Student: Which surface does the binder cover? The target is an XRE-family helix-turn-helix DNA-binding regulator from an unclassified Butyrivibrio, possibly just one domain, and the binder is an antibody Fv.

Target: MKIDYVEVGKRIREFREKLDLTQEDLAFAIGTSAAYVSEMERAVKKPSLEKLYEMGEVLGVTVNDFIYPAAINDSIIAGLKSGLLKRISRYTLDEQSILLDNLDSIVNIVSTK

Starting Fv: VH: EVQLVESGGGLVQPGGSLRLSCAASGFIFSNKYWHWVRQAPGKGLEWVASINDDGSDTSYADSVKGRFTISADTSKNTAYLQMNSLRAEDTAVYYCARTAGFYLLYWGQGTLVTVSS VL: DIQMTQSPSSLSASVGDRVTITCRASQSTSKLTAWYQQKPGKAPKLLIYSLGRLASGVPSRFSGSRSGTDFTLTISSLQPEDFATYYCQQAKGRRITFGQGTKVEIK

Backbone model:
């Protein structure tokens, strides 16, 4: 699996903008220059693992949040949660417990690793 | 374990000078700034100065600008605060801190500077 | 520079109480804050950073939140070791600003 540094740069920018941080603000928080932050966001430079960890601590995310395809993982999980909530909301709490036990069995079957 | 040890504090007359040192030991990959923060007796925390490891980014509180100079020697893992033209209101415990950016994760125990006639 | 005004400047509370300390910035700033605990004769200790993230070893009874220019530290059930002075912190333009502190005392 190859790291997509264009996507990593996009996620750095997205997480930064959610916090109302300028590139200079993020640079100060991680001990680098605004130019370096700009270069990482534009995928001109590749952040080291240490730099990704530092940005994650500042931005309230993990290294995985920069690297993994968030749209694929997030849309799959959001779809499961939304569908489950709609379907189980019509049942009693006891019935919901039984359904969640079955969900755990299904998740175990489809999970790898 | 990460440790910061300040030294160089003491008693000095107004108009005098002191140089504070902060030596770091232990492993700190994620911490790129040195900070000096002072606390006057019975008072709150006041940020004094910051410098990044390569010395290219320094900043000072208005109350010390022009009188104090922060520096760092990364080969010795040490930061310094040169304090000139000292005044009574500079009397404080001076803490150094080393962090990634502005989050002050590691603090020294502080060194007392007393400016008195 | 941003001025940070903490309220209250001191408070008395009993073990088990919910304690709230507010820090107000003089102008709009980033969503990032830090909170520190300081006991007499000791250096400050980082409690909360970023968007309310707990520093290592900090109990889950501590939490931080933000609404506009107001930043809040909450201790959900005060413990004997929590009697201390608390400081908020903001940074903008390569400058760091602390609130004036809030002393939490035993009632």
């Amino acid at each position: 699996m190859k790291i997509d540094y264009v996507e990593v740069g996009k996620r750095i920018r997205e997480f930064r903008e959610k916090l109302d941080l300028t590139q200079e603000d993020l640079a100060f928080a991680i001990g680098t220059s605004a130019a370096y932050v700009s270069e990482m966001e534009r995928a001109v430079k590749k952040p080291s693992l240490e730099k990704l960890y530092e940005m994650g601590e500042v931005l309230g995310v993990t290294v995985n949040d920069f690297i993994y395809p968030a749209a694929i993982n997030d849309s799959i999980i959001a779809g499961l949660k939304s569908g489950l909530l709609k379907r189980i909301s019509r049942y009693t709490l006891d019935e919901q417990s039984i359904l969640l036990d079955n969900l755990d069995s299904i998740v175990n079957i489809v999970s790898t690793k | 374990e990460v440790q910061l040890v300040e030294s160089g504090g003491g008693l000095v007359q107004p108009g005098g000078s002191l140089r504070l040192s902060c030596a770091a030991s232990g492993f700190i990959f994620s911490n790129k700034y040195w900070h000096w923060v002072r606390q006057a007796p019975g008072k709150g925390l006041e940020w004094v100065a910051s410098i990044n490891d390569d010395g290219s980014d320094t900043s000072y509180a208005d109350s010390v600008k022009g009188r104090f100079t922060i520096s760092a020697d990364t080969s010795k893992n040490t930061a310094y605060l040169q304090m000139n033209s000292l005044r009574a209101e500079d009397t404080a415990v001076y803490y150094c801190a080393r962090t990634a950016g502005f989050y002050l994760l590691y603090w020294g125990q502080g060194t007392l500077v007393t400016v008195s006639s | 520079d941003i001025q940070m005004t903490q309220s209250p400047s001191s408070l008395s509370a009993s073990v088990g109480d919910r304690v709230t300390i507010t820090c107000r910035a003089s102008q709009s700033t980033s969503k990032l804050t830090a909170w520190y605990q300081q006991k007499p004769g000791k250096a400050p200790k980082l409690l909360i950073y970023s968007l309310g993230r707990l520093a290592s070893g900090v109990p889950s009874r501590f939490s931080g939140s933000r609404s506009g220019t107001d930043f809040t530290l909450t201790i959900s059930s005060l413990q004997p070791e929590d009697f201390a002075t608390y400081y908020c912190q903001q940074a903008k333009g390569r400058r760091i600003t602390f609130g004036q502190g809030t002393k939490v005392e035993i009632k």

Tutor: A mostly helical patch, with hydrophobic Leu19, Leu21, Phe28, Ala29 and Val58 among acidic side chains. Binder residues are marked HC or LC, for heavy or light chain, and numbered sequentially along each; unmarked residues are the target's. All structures and binding changes here are computed, not measured.

Student: The first step combines HC Lys32→Tyr and Tyr33→His in CDR-H1, LC Lys31→Tyr in CDR-L1 and LC Ser50→Arg in CDR-L2. How does it bind compared with the starting design, our parent?

Tutor: More weakly, by prediction, with no reliable placement on the target. In the parent, HC Tyr33 rests against Phe28 and Gly31, and LC Lys31 hydrogen-bonds to the backbone of Lys18 and Leu19. The other two only graze the target. No single substitution can be blamed.

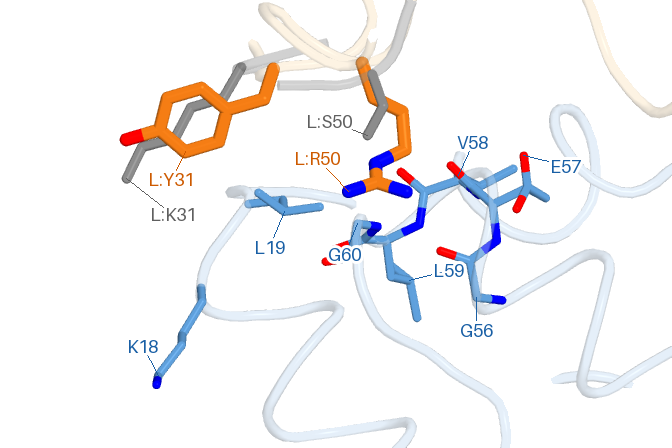
LC Ser50→Arg and Lys31→Tyr near Lys18, Leu19 and Val58, overlaid on the parent's pose, with old side chains gray, new ones orange and target residues blue. In every panel, a dashed line is a polar contact in that particular model; only those that persist from model to model count as bonds in the text.

Student: Were the binder to carry LC Gly93→Ser in CDR-L3, how would it fare?

Tutor: Likely on par with the parent, which stays. Glycine makes no lasting contact and serine just brushes Asp25, apparently too little to matter.

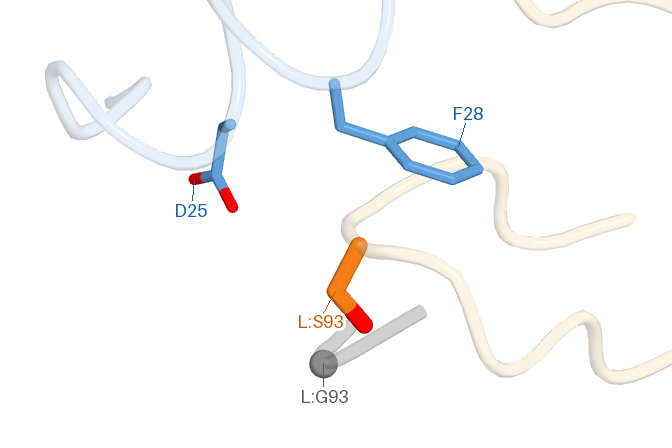
LC Gly93→Ser beside Asp25 and Phe28, with the parent overlaid on the new pose.

Student: With HC Phe29→Tyr and Tyr33→Phe, both in CDR-H1, would binding remain the same?

Tutor: No, it is predicted to decrease, and the pose becomes uncertain. The ring touching Glu50 gains a hydroxyl, while the ring against Phe28 and Gly31 loses one. Either could be responsible.

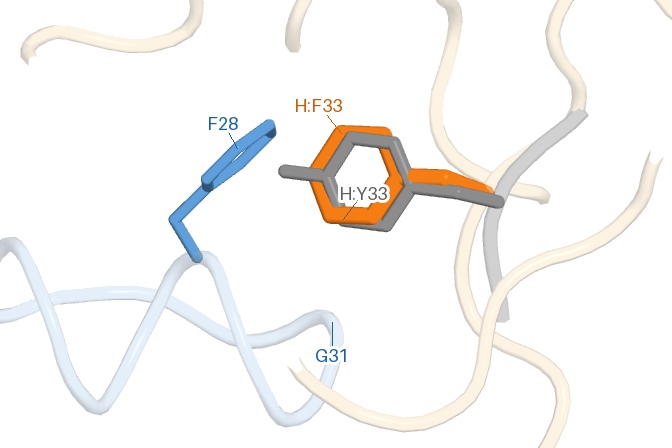
HC Tyr33→Phe beside Phe28 and Gly31, overlaid on the parent's pose.

Student: Would HC Phe102→Ile in CDR-H3, with framework LC Tyr49→Arg, outcompete the parent?

Tutor: No, it would plausibly lose, and no dependable pose emerges. HC Phe102 sits against Phe28 and Ala29, while LC Tyr49 has no regular contact. Isoleucine's branching near the backbone might fit poorly, or the arginine might disturb the loops.

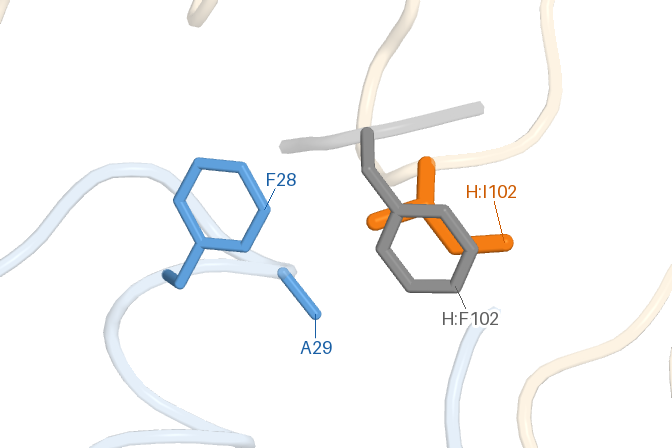
HC Phe102→Ile beside Phe28 and Ala29.

Student: How does LC Arg53→Phe, in CDR-L2, compare?

Tutor: It is predicted to bind more weakly, without a settled pose. The arginine only skims Gly60 and Val61, so contacts explain little. Its charge may suit this acidic surface.

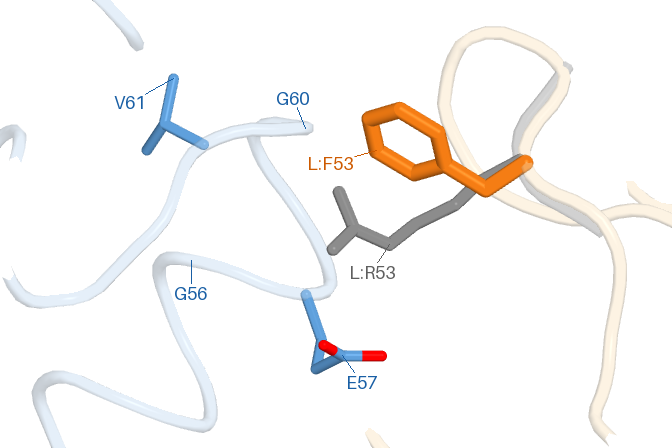
LC Arg53→Phe near Glu57, Gly60 and Val61, overlaid on the parent's pose.

Student: How would the binder fare with HC Ser56→Asp in CDR-H2?

Tutor: Likely level with the parent, so it is not kept. Neither residue engages the target. A hydrogen bond appears between HC Ser30 and Glu54, without evident benefit.

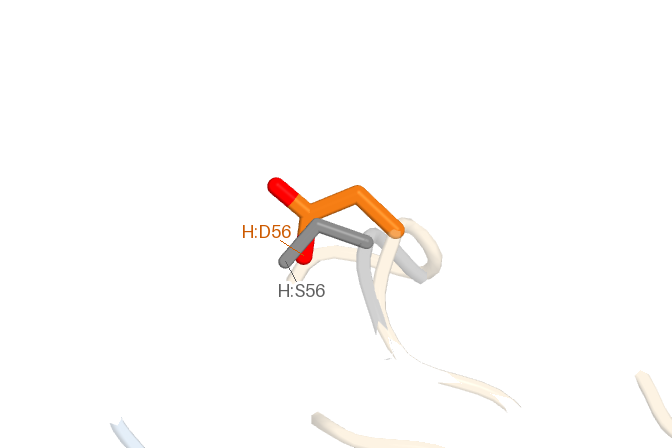
HC Ser56→Asp, with the parent overlaid on the new pose and no target residue close enough to draw.

Student: Would binding stay the same with LC Leu32→Tyr in CDR-L1 and LC Ile96→Val in CDR-L3?

Tutor: No, it is expected to fall, with no trustworthy pose. LC Leu32 nestles against Leu19 and Leu21, where a larger, more polar ring may fit badly. LC Ile96 makes no consistent contact, but its substitution could contribute.

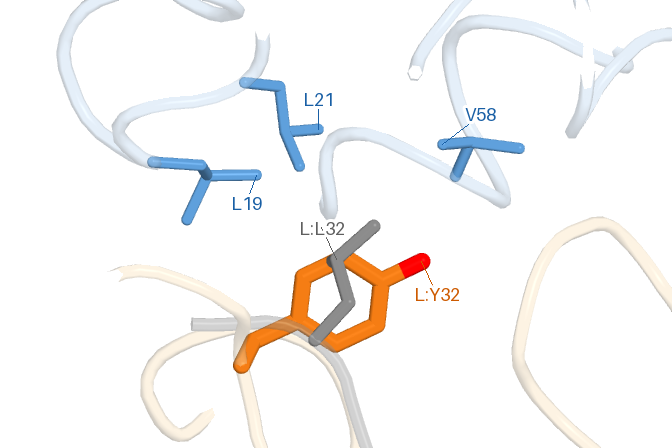
LC Leu32→Tyr beside Leu19, Leu21 and Val58.

Student: Would HC Gly101→Tyr in CDR-H3, with LC Lys92→Arg in CDR-L3, outcompete the parent?

Tutor: Yes, by a large predicted margin, and this becomes the parent. Glycine hardly reaches Ala29, whereas tyrosine spreads across Ala29, Glu54, Glu57 and Val58. The lysine has no stable contact, but arginine, with its broad hydrogen-bonding head, forms a salt bridge with Asp25 and bonds to the Asp20 backbone. Elsewhere, HC Lys32 meets Ile30, the LC Gly93 backbone bonds to Asp25, and LC Arg94 meets Glu24. Both substitutions look useful, though their shares cannot be separated.

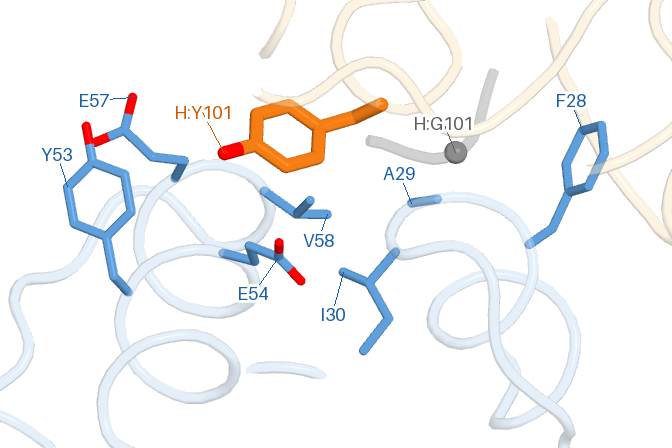
HC Gly101→Tyr among Ala29, Glu54, Glu57 and Val58.

Student: How does LC Leu51→Ile, in CDR-L2, bind by comparison?

Tutor: Far more weakly, in the prediction. Leucine leans on Leu19, and isoleucine loses that contact. They are equal in size, so shape probably matters here.

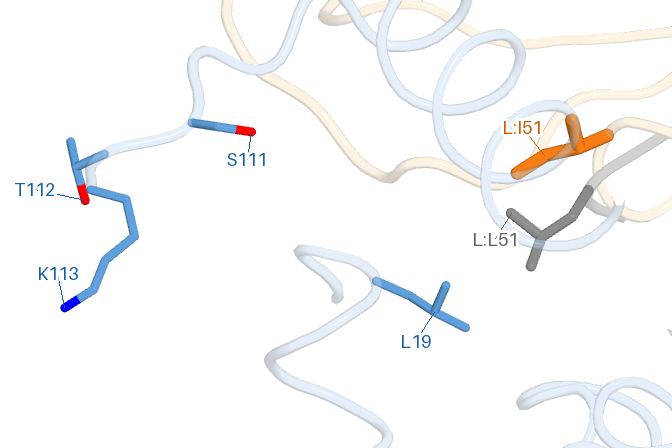
LC Leu51→Ile near Leu19.

Student: Were the binder to carry LC Ala91→His in CDR-L3, how would it do?

Tutor: Likely worse than the parent. Alanine lightly touches Asp25 and Phe28. Histidine presses against Asp25, but HC Tyr33 loses contact with Gly31, suggesting that the added bulk shifts the fit in this parent.

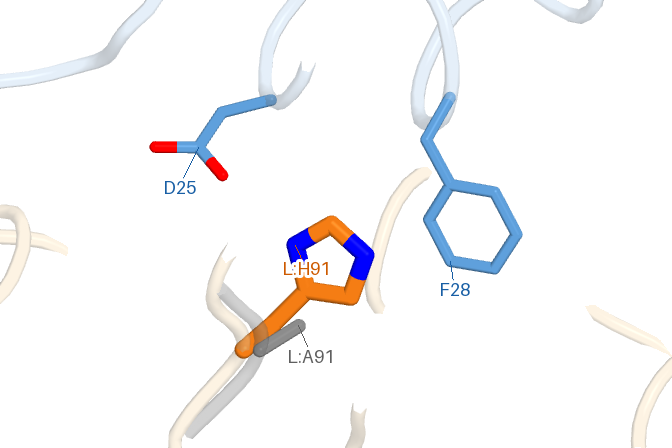
LC Ala91→His beside Asp25 and Phe28, with the parent overlaid on the new pose.

Student: Would binding be unchanged with HC Tyr33→Val plus LC Ser30→Arg, Lys31→His and Arg92→Lys?

Tutor: No, it is predicted to drop sharply, leaving no credible pose. This removes the ring against Phe28 and Gly31 and the arginine at Asp25, and alters the CDR-L1 residues touching Lys18, Leu19 and Leu21. Any of these could matter.

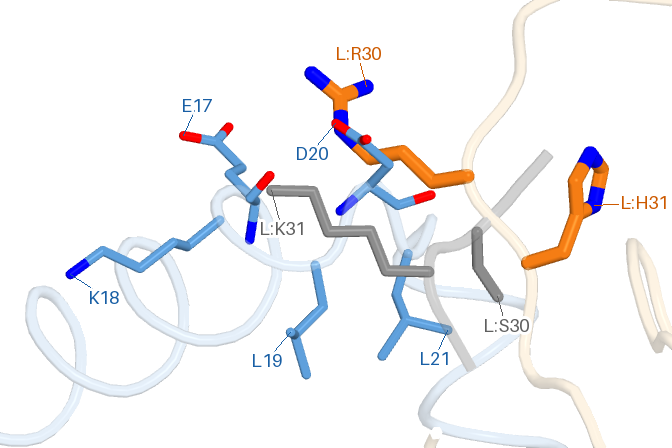
LC Lys31→His and Ser30→Arg near Lys18, Leu19 and Leu21, overlaid on the parent's pose.

Student: Would HC Phe102→Trp beat the parent?

Tutor: No, it would plausibly lose heavily, and its placement is uncertain. The double ring may be too large for the space beside Phe28 and Ala29.

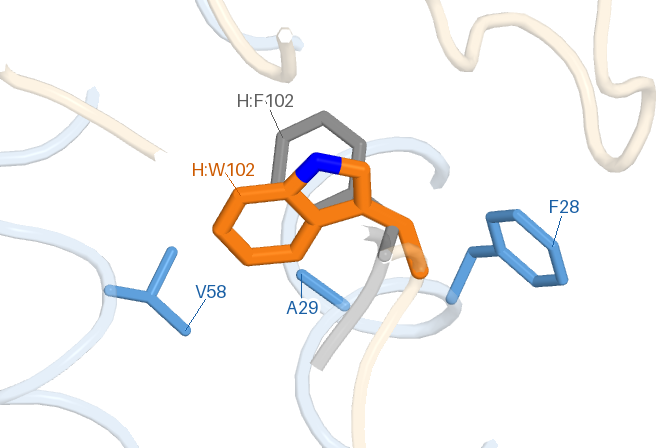
HC Phe102→Trp near Phe28, Ala29 and Val58.

Student: How does HC Phe102→Leu compare?

Tutor: It is predicted to bind more tightly and becomes the parent. Leucine keeps the contacts with Phe28 and Ala29, so a smaller hydrophobic side chain presumably fits more comfortably. Size may not be everything, since isoleucine fared worse, albeit alongside another substitution.

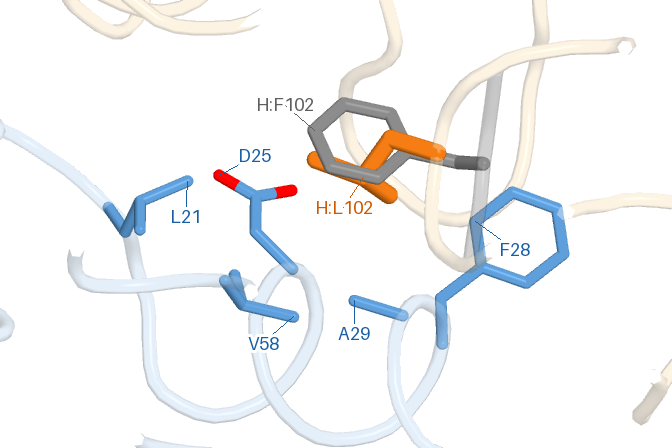
HC Phe102→Leu beside Phe28 and Ala29.

Student: How would LC Ala91→His fare in this parent?

Tutor: Likely far worse. Histidine again replaces light contact with Asp25 and Phe28 by resting on Asp25, and LC Arg92 now presses there too. The contacts do not explain so large a loss.

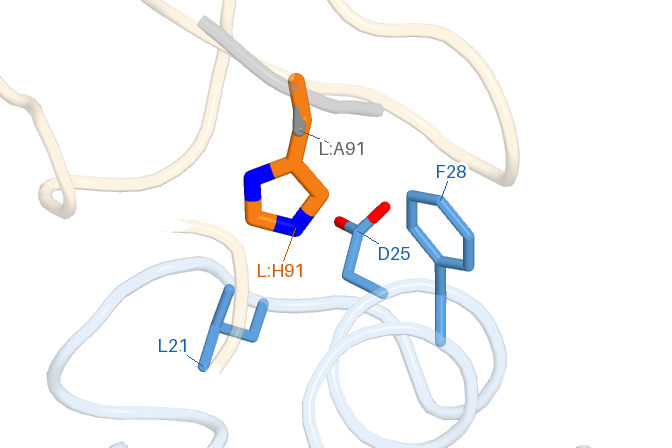
LC Ala91→His near Leu21, Asp25 and Phe28.

Student: Would binding remain the same with HC Asn31→Ser in CDR-H1, HC Thr99→Asp in CDR-H3, and LC Ala91→His and Gly93→Ser?

Tutor: No, it is predicted to increase, and all four carry forward. Neither HC position engages the target before or after. LC His91 rests on Asp25, LC Ser93 retains glycine's backbone bond to Asp25, and LC Arg94 loses a salt bridge with Glu24. That hardly explains a gain. Since histidine alone is unfavorable, its companions may reshape the loops to accommodate it.

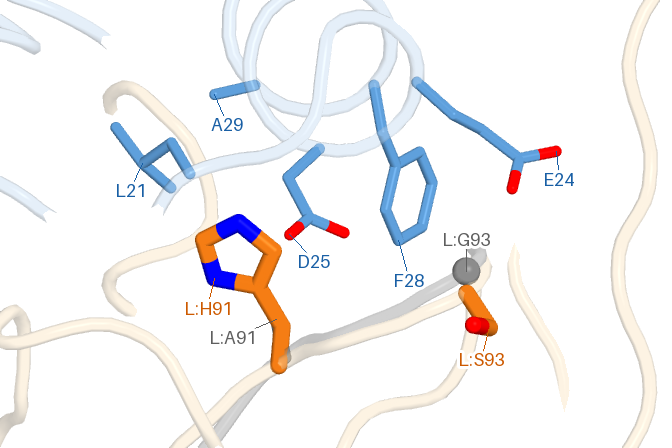
LC Ala91→His and Gly93→Ser near Glu24, Asp25 and Phe28.

Student: Would HC Phe29→Ser in CDR-H1, with HC Leu104→Phe in CDR-H3, outcompete the parent?

Tutor: Plausibly not; they look evenly matched, and the parent stays. HC Phe29 no longer holds Glu50, and neither position makes lasting contact in either design. LC Ile96 gains contact with Phe28, to no clear advantage.

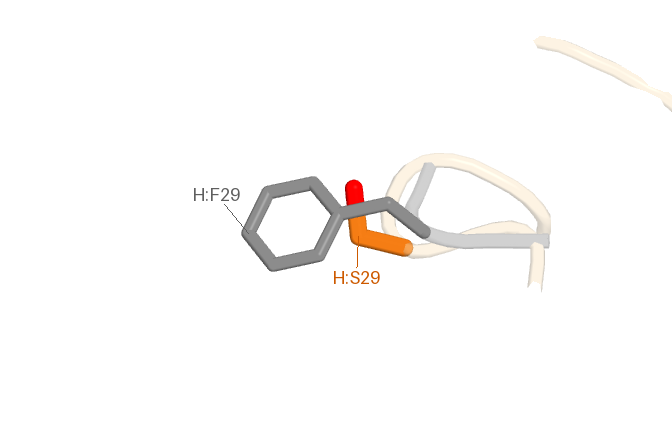
HC Phe29→Ser, with the parent overlaid on the new pose and no target residue near enough to draw.

Student: How does the variant with LC Ser93→Pro and Arg94→Trp, in CDR-L3, bind?

Tutor: Far more weakly, by prediction, and without a convincing pose. Proline lacks the backbone NH that could donate a hydrogen bond to Asp25. Tryptophan replaces a flexible, positive side chain lying against Glu24 and Phe28. Either could cause the loss.

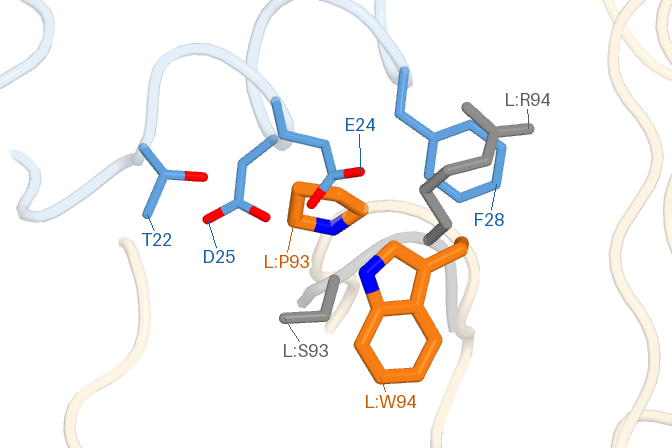
LC Ser93→Pro and Arg94→Trp near Glu24, Asp25 and Phe28, overlaid on the parent's pose.

Student: Which design comes out best overall?

Tutor: The one carrying HC Asn31→Ser, Thr99→Asp, Gly101→Tyr and Phe102→Leu, with LC Ala91→His, Lys92→Arg and Gly93→Ser. It is predicted to bind far better than the start, with a confidently modelled interface.

Final Fv: VH: EVQLVESGGGLVQPGGSLRLSCAASGFIFSSKYWHWVRQAPGKGLEWVASINDDGSDTSYADSVKGRFTISADTSKNTAYLQMNSLRAEDTAVYYCARDAYLYLLYWGQGTLVTVSS VL: DIQMTQSPSSLSASVGDRVTITCRASQSTSKLTAWYQQKPGKAPKLLIYSLGRLASGVPSRFSGSRSGTDFTLTISSLQPEDFATYYCQQHRSRRITFGQGTKVEIK

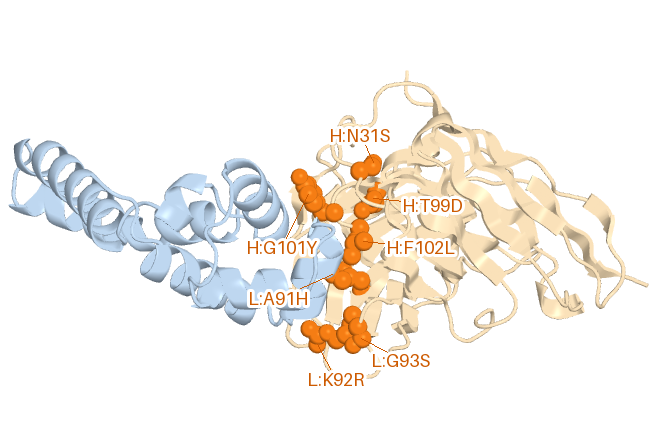
The final complex, with the target pale blue, the binder pale orange and side chains that differ from the start as orange spheres.

Student: What does this target want from a binder?

Tutor: The predictions favor well-fitted hydrophobic side chains: LC Leu32 and Leu51 against Leu19, and HC Leu102 against Phe28 and Ala29. They favor tyrosines too, with HC Tyr101 lying across Glu54, Glu57 and Val58, and HC Tyr33 covering Phe28 and Gly31 while bonding to the Phe28 backbone.

Polar contacts complete the modelled interface. LC Arg92 pairs with Asp25, and HC Lys32 with Glu54 despite nearby Lys51. LC Lys31 bonds to the backbone of Lys18 and Leu19, the LC Ser93 backbone bonds to Asp25, and LC Arg94 lies along Glu24 and Phe28. Many of these positions change only in groups, so their individual needs are less certain.

The predictions disfavor tryptophan at HC 102, isoleucine at LC 51, phenylalanine at LC 53, and proline with tryptophan at LC 93 and 94. They favor LC His91 only with its companion substitutions.